Side-chain edits in a minibinder against a bacterial DUF2442 protein

The target is a DUF2442 domain-containing protein from bacteria.

Target sequence: MIDVEVTDDELIVGLADGRVISAPLLWFPRLSYGTVAERNNFVIQRTSIHWPDLDEDIGVETLLLGRGLGERPESFQRWLEQRNKIYA

Starting minibinder sequence: SLEGLSADELADIIISGNLSRKEKRKVLEALIDIFGEKNPAYALMYASVLASIVGDKDIKEILIELLKEKFGNLKNPQDKKVYNKVIAEIEKSQ

A model of the two together, with the target as the first chain:
Amino acid sequence: MIDVEVTDDELIVGLADGRVISAPLLWFPRLSYGTVAERNNFVIQRTSIHWPDLDEDIGVETLLLGRGLGERPESFQRWLEQRNKIYA
Amino acid sequence: SLEGLSADELADIIISGNLSRKEKRKVLEALIDIFGEKNPAYALMYASVLASIVGDKDIKEILIELLKEKFGNLKNPQDKKVYNKVIAEIEKSQ
């Protein structure tokens, strides 16, 4: 992965081979509930993207296979509850 | 009833089944109810993913109806924003 853009609606990833992959942001709950600043604060790794402020990792395989919503509901709910305490 | 089935099992029924519209609604409602009022954000996002994968017009129409019934009056502002986004995305894809 050589380029990443996060919009209100999509995660857009440019690959080294020239392909561009996009997925709906709604497929990634933590990105959907993150602020613009948190969404834009990412680190491109060899096969994944990491968002330190959200503790989120999205692999290129997930994007290529179209496999969104891999996080379990209980895990997302726990993350959201802890986040709501900080921002309440 | 569908009470004993997991979300994955219900999703498989929707994806692979040859269901009537009434049957689709029953399975979809059971699927959404698994996440319940406890986790409306997750239920909304799951519905969006399912709608994008299945592509069936009946499924999309039924999802919109169910989401409006179950989550049309959410009080949390961020959940409301997600609700509006999910409805818009499903409606746009019709």

Every structure here is a computed model of the target with a binder, and every binding outcome is a prediction drawn from those models rather than a measurement.

The first mutant, Q78→M in helix 5 of the binder, is predicted to leave the stability of the complex about where it is. The glutamine rests against target Y33 and hydrogen bonds to its backbone. Methionine keeps the packing but cannot make that bond, which suggests that the bond contributes little. The template, meaning the best design so far and the one each mutant is made from and compared with, remains the starting sequence.

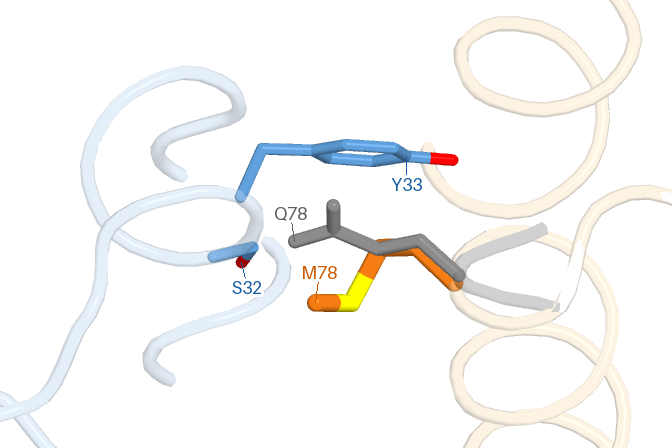
Q78→M beside target S32 and Y33, with the old side chain in gray, the new one in orange and the target's residues in blue. In every panel, a dashed line is a polar contact in that particular model; some don't hold up in repeat predictions, and the text doesn't count them.

E89→Y, farther along helix 5, is predicted to stabilize the complex. The glutamate only grazes target L26, whereas the tyrosine lies against both P24 and L26 of the target. Binder K85 also gains a salt bridge to target D8. An aromatic ring probably covers this nonpolar patch better than a carboxylate, which prefers to stay in water. Y89 goes into the template.

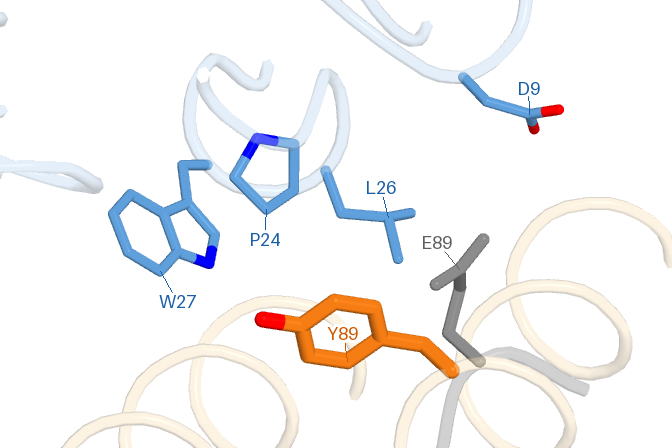
E89→Y with target D9, P24, L26 and W27.

With S48→A in helix 3, predicted stability is essentially unchanged. In this template the serine scarcely reaches target L26 and W27, and the alanine just brushes L26. The hydroxyl seems to have little to do here, so removing it neither costs nor gains much. The template keeps S48.

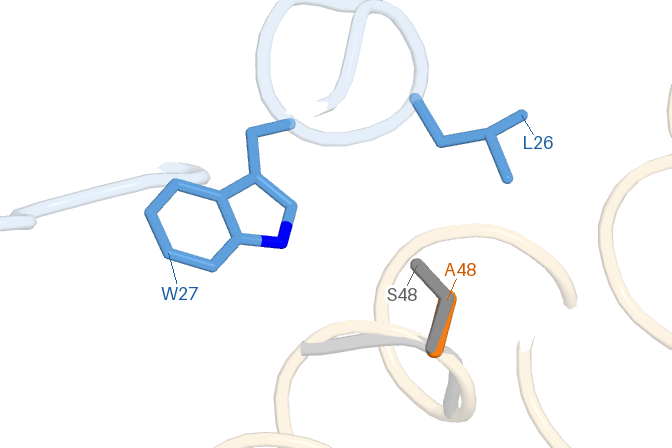
S48→A near target L26 and W27.

F35→W in helix 2 makes no appreciable difference to the predicted stability of the complex. Phenylalanine sits against target P73, while tryptophan finds no lasting contact with the target, and binder Y42 loses its packing against target R72. The contacts do not explain why these losses are tolerated. The edit is not carried forward.

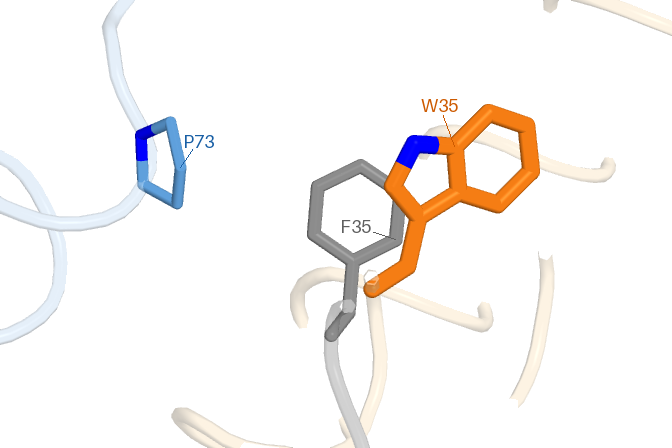
F35→W next to target P73.

The helix 3 mutant Y42→E is predicted to destabilize the complex severely. The tyrosine nestles among target L69, R72, P73 and F76 and hydrogen bonds to the backbone of target E71. With glutamate, the model cannot place the binder reliably, so there are no new contacts to interpret. The likely cause is the loss of a broad ring, together with the cost of putting a charge against largely nonpolar side chains. Y42 stays.

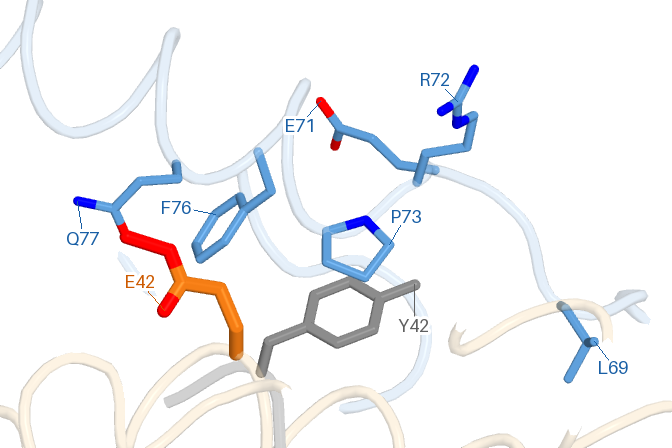
Y42→E among target L69, E71, R72, P73, F76 and Q77.

One helical turn along, M45→E brings a large predicted destabilization. Methionine lies against target P29 and Y33, and the glutamate mutant has no dependable bound arrangement. A flexible, nonpolar chain suits the faces of those rings, whereas a carboxylate would presumably have to shed water with no opposite charge to compensate. The template is unchanged.

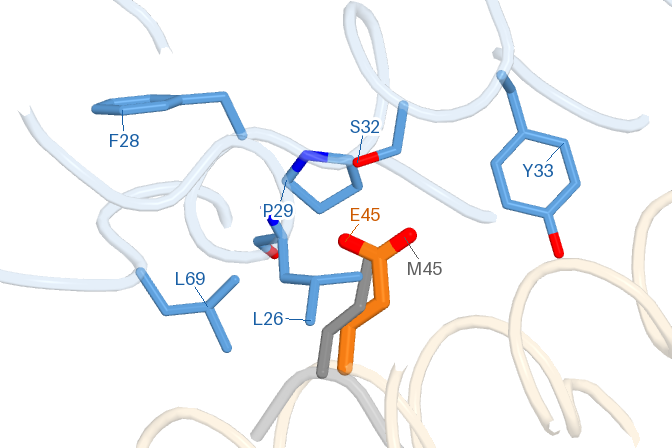
M45→E with target L26, F28, P29, S32, Y33 and L69.

At the same position, M45→G is predicted to destabilize the complex. Glycine removes the side chain that meets target P29 and Y33, and the binder's placement again becomes uncertain. Since no charge is introduced, the packing itself appears to matter, although glycine may also loosen helix 3. Methionine is retained.

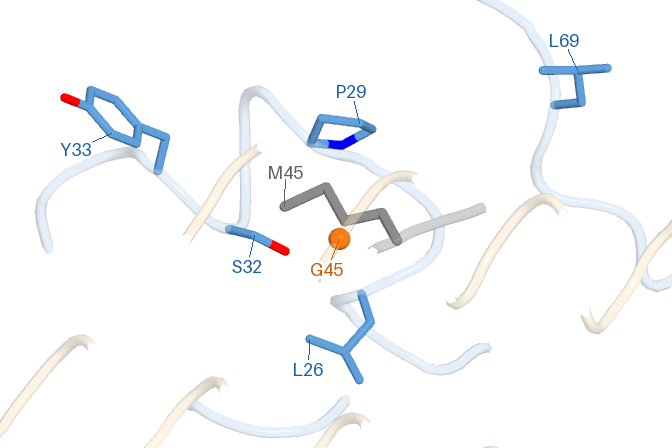
M45→G with target L26, P29, S32, Y33 and L69.

For A41→F, near the start of helix 3, the prediction is a less stable complex. The alanine's methyl group tucks against target Y33, and the phenylalanine mutant yields no trustworthy model of the interface. A plausible reading is that the two proteins approach too closely here to take a ring comfortably. The template keeps its alanine.

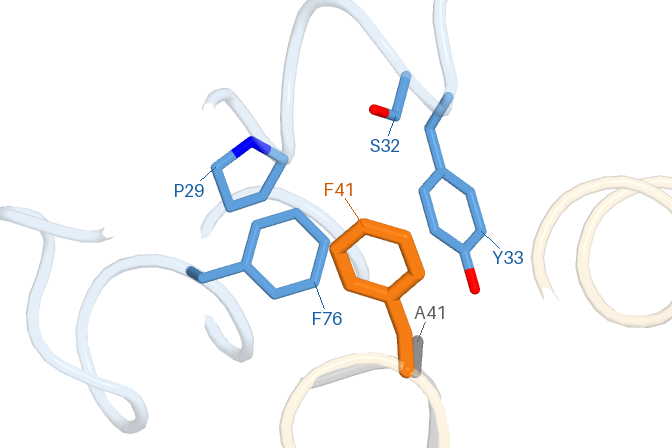
A41→F beside target P29, S32, Y33 and F76.

A41→Y is also predicted to destabilize the complex. Where alanine meets only target Y33, tyrosine touches target P29, S32, Y33 and F76, and hydrogen bonds to S32 and the backbone of L26. The surrounding contacts shift, however. Binder M45 leaves target Y33 and picks up W27 and L69, binder V49 trades target L69 for G68, and binder V82 comes off target Y33. The ring seems to win its contacts by disturbing more useful ones, so A41 remains.

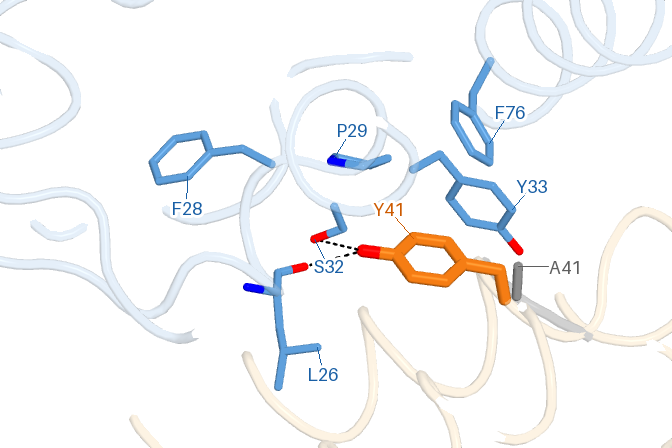
A41→Y among target L26, F28, P29, S32, Y33 and F76.

N39→S, in the loop between helices 2 and 3, is predicted to stabilize the complex greatly. In the current template, asparagine only skims target P73, F76 and Q77. Serine both rests against and hydrogen bonds to Q77, while the neighboring binder K38 gains packing with target P73 and E74 and a salt bridge to E74. The shorter side chain probably lets this stretch settle closer to the target helix. S39 joins Y89 in the template.

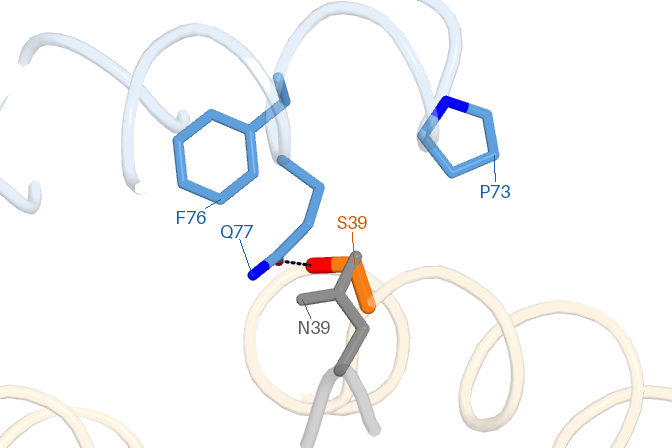
N39→S near target P73, F76 and Q77.

Made on this new template, M45→E is again predicted to be strongly destabilizing. Methionine now touches target L26 and F76 as well as P29 and Y33, while glutamate leaves the binding geometry unresolved. The improved loop apparently cannot make up for a charge in the middle of this hydrophobic cluster, and the edit is dropped.

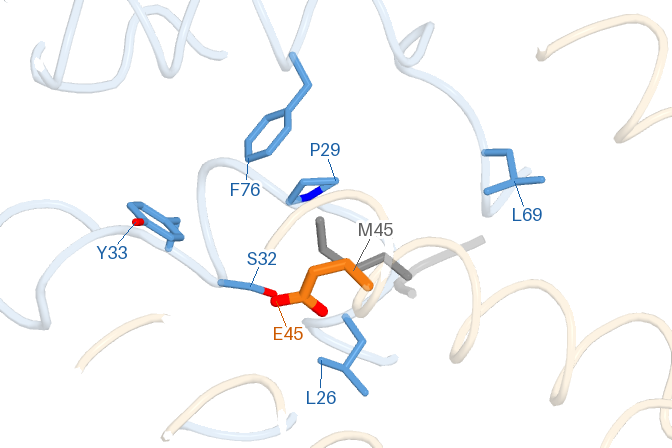
M45→E with target L26, P29, S32, Y33, L69 and F76.

M45→I sharply lowers the predicted stability of the complex. Isoleucine keeps target P29 and reaches L69, but gives up L26, Y33 and F76. Binder K38 also loses target P73. Binder S48, which in this template leans on target L26 and hydrogen bonds to W27, loses both interactions. Being hydrophobic is seemingly not enough, as a shorter, beta-branched side chain may not span the site the way methionine does. M45 stays.

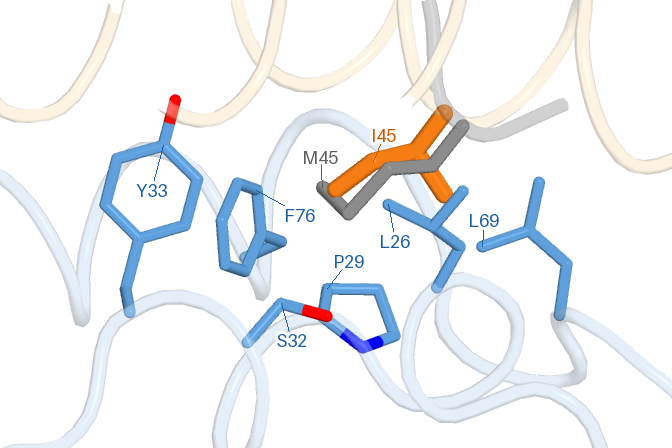
M45→I with target L26, P29, S32, Y33, L69 and F76.

Back in helix 2, F35→M is predicted to destabilize the complex substantially. Methionine makes only glancing contact with target P73, where phenylalanine packs steadily, and binder K38 loses both P73 and its salt bridge to target E74. Aromatic rings pair well with proline, but tryptophan gave up that contact harmlessly on the earlier template. F35 may therefore matter more now that there are K38 contacts to support. It remains in the template.

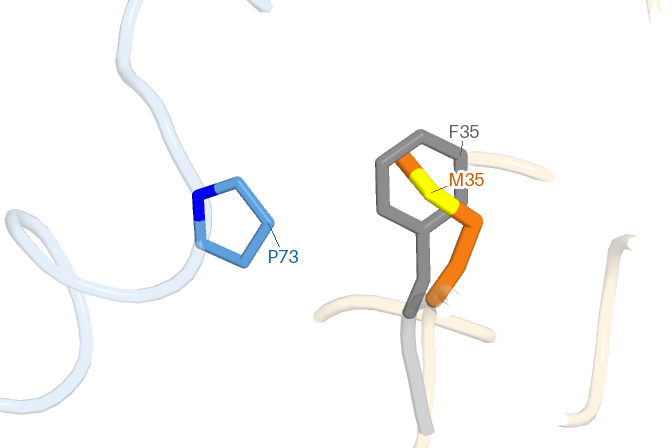
F35→M next to target P73.

The mutant S48→Q gives a far less stable complex in the predictions. Serine fits against target L26 and hydrogen bonds to W27, and with glutamine no reliable docking emerges. Alanine was tolerated earlier, before that bond appeared, so the trouble may be the extra length as much as the missing hydroxyl. The serine is kept.

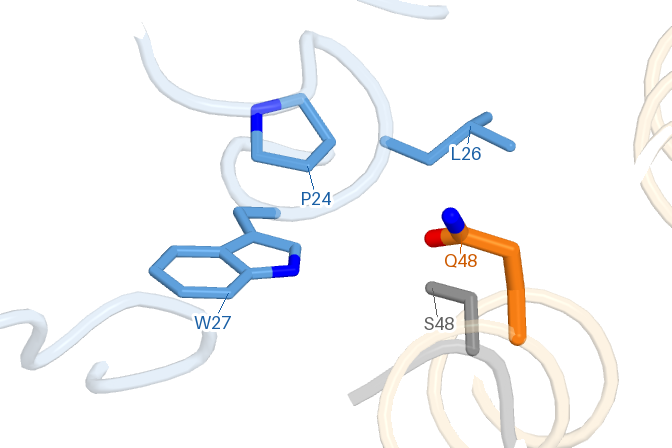
S48→Q near target P24, L26 and W27.

V49→T, at the next position in helix 3, is predicted to destabilize the complex by a wide margin. Valine contacts target W27 and L69, and threonine hardly engages either. Binder S48 loses its hydrogen bond to target W27, and binder K38 slips off target P73. Valine and threonine have nearly the same shape, so the likely problem is a hydroxyl replacing a methyl directly against nonpolar surface. The template does not change.

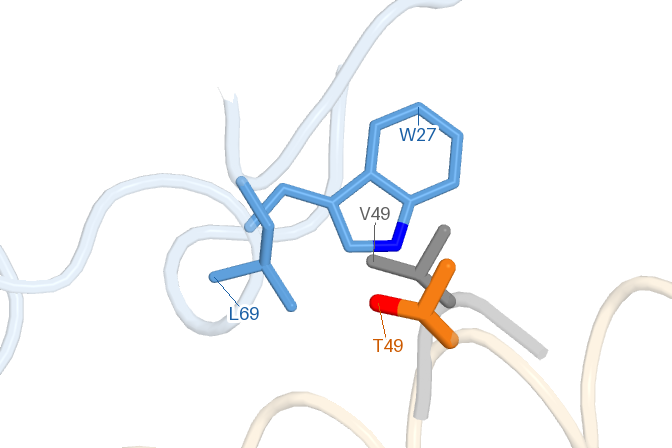
V49→T beside target W27 and L69.

V49→K is predicted to stabilize the complex. Lysine preserves valine's contacts with target W27 and L69, adds R67, and hydrogen bonds to the target backbone at G66 and G68. Target R67 also gains a salt bridge with binder D12 and packing from binder I15 and I53, which brings helix 1 into the interface, although binder S48 comes off target L26. Unlike threonine, lysine can presumably lay a hydrocarbon stem across the nonpolar surface and carry its polar end out to the loop's carbonyls. K49 enters the template.

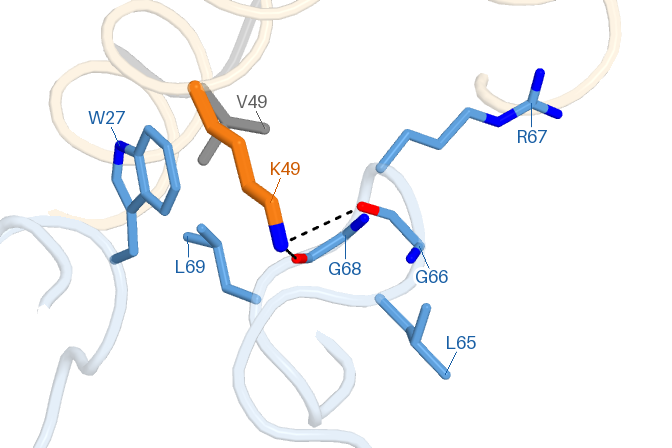
V49→K with target W27, L65, G66, R67, G68 and L69.

With S48→F, the complex is predicted to be heavily destabilized. The ring does lie against target L26 and W27, but serine's hydrogen bond to W27 is gone. Binder K49 loses its bond to the backbone of target G66, and binder I15 and I53 part from target R67. Taken with the glutamine and alanine mutants, this suggests a tight spot where bulk pries the neighboring contacts apart. S48 stays.

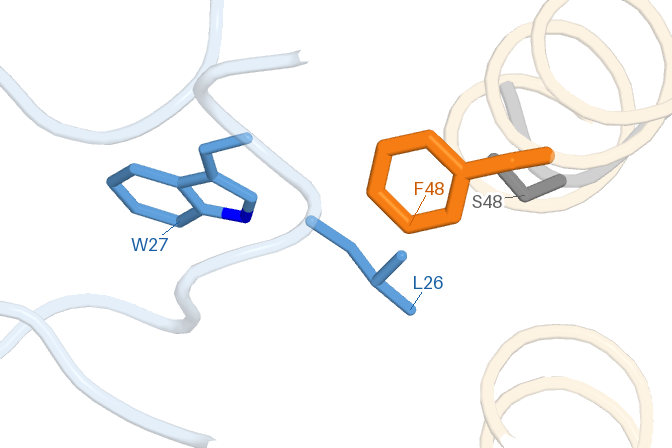
S48→F near target L26 and W27, with the old binder superimposed on the new pose.

Y42→N is predicted to destabilize the complex greatly. Asparagine touches target P73 and hydrogen bonds to its backbone and to target Q77, but tyrosine's contacts with target L69, E71, R72 and F76 disappear, and the binder shifts. Binder D8 now pairs with target R72, binder M45 meets target S32, binder K85 packs against target D8, and binder K38 escapes the like charge of target R72. Meanwhile, binder D12 and I15 lose target R67. As with glutamate, the inference is that the tyrosine ring anchors the pose and that scattered new contacts cannot replace it. The template keeps Y42.

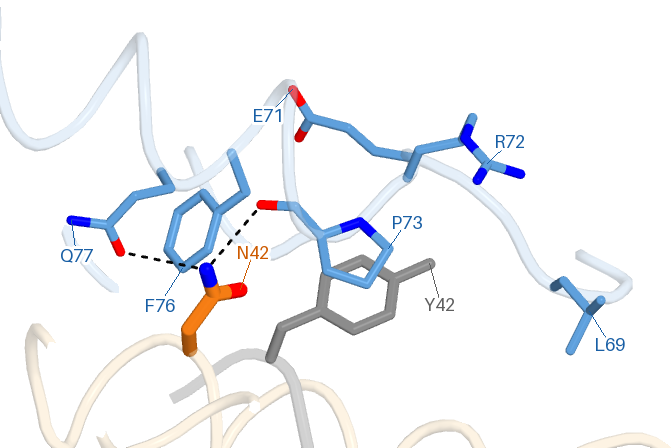
Y42→N among target L69, E71, R72, P73, F76 and Q77.

The best design overall is N39→S/V49→K/E89→Y. Its interface is modeled with confidence, and its complex is predicted to be far more stable than that of the starting binder.

Final sequence: SLEGLSADELADIIISGNLSRKEKRKVLEALIDIFGEKSPAYALMYASKLASIVGDKDIKEILIELLKEKFGNLKNPQDKKVYNKVIAYIEKSQ

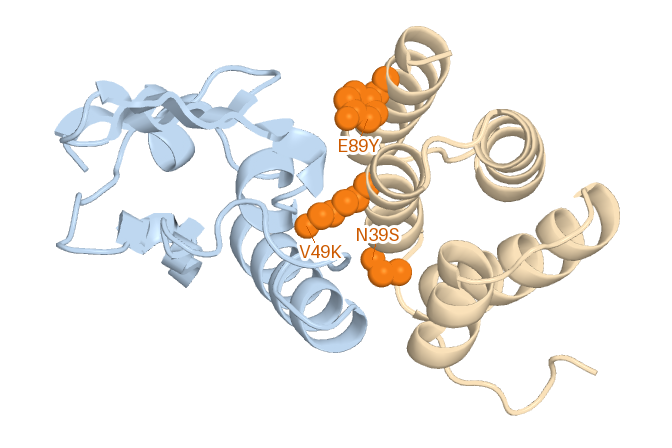
The whole final complex, with the target in pale blue, the binder in pale orange and the side chains that differ from the start as orange spheres.

Against this target, the predictions favor a closely fitted, mostly nonpolar center on binder helix 3. That means tyrosine at 42 against target L69, R72, P73 and F76, and a long, unbranched methionine at 45 across target L26, P29, Y33 and F76. The flanking binder positions do best small, with alanine at 41 against target Y33 and serine at 48 bonding to target W27. Position 49 favors lysine, which covers target W27 and L69 and still reaches the backbone of the G66 to G68 loop.

Around that center, the predictions favor an aromatic ring at binder position 89 over target P24 and L26, a short hydrogen-bonding residue at 39 for target Q77, and phenylalanine at 35 beside target P73. In the final model, binder D12 pairs with target R67, binder K38 with target E74, and binder K81 and K85 with the acidic patch at target D8 and D9, although none of these binder positions is edited directly. The changes to avoid are replacing the ring at 42 with a smaller polar group, putting glutamate, glycine or beta-branching at 45, adding bulk at 41 or 48, placing a short polar side chain at 49, and swapping the ring at 35 for methionine.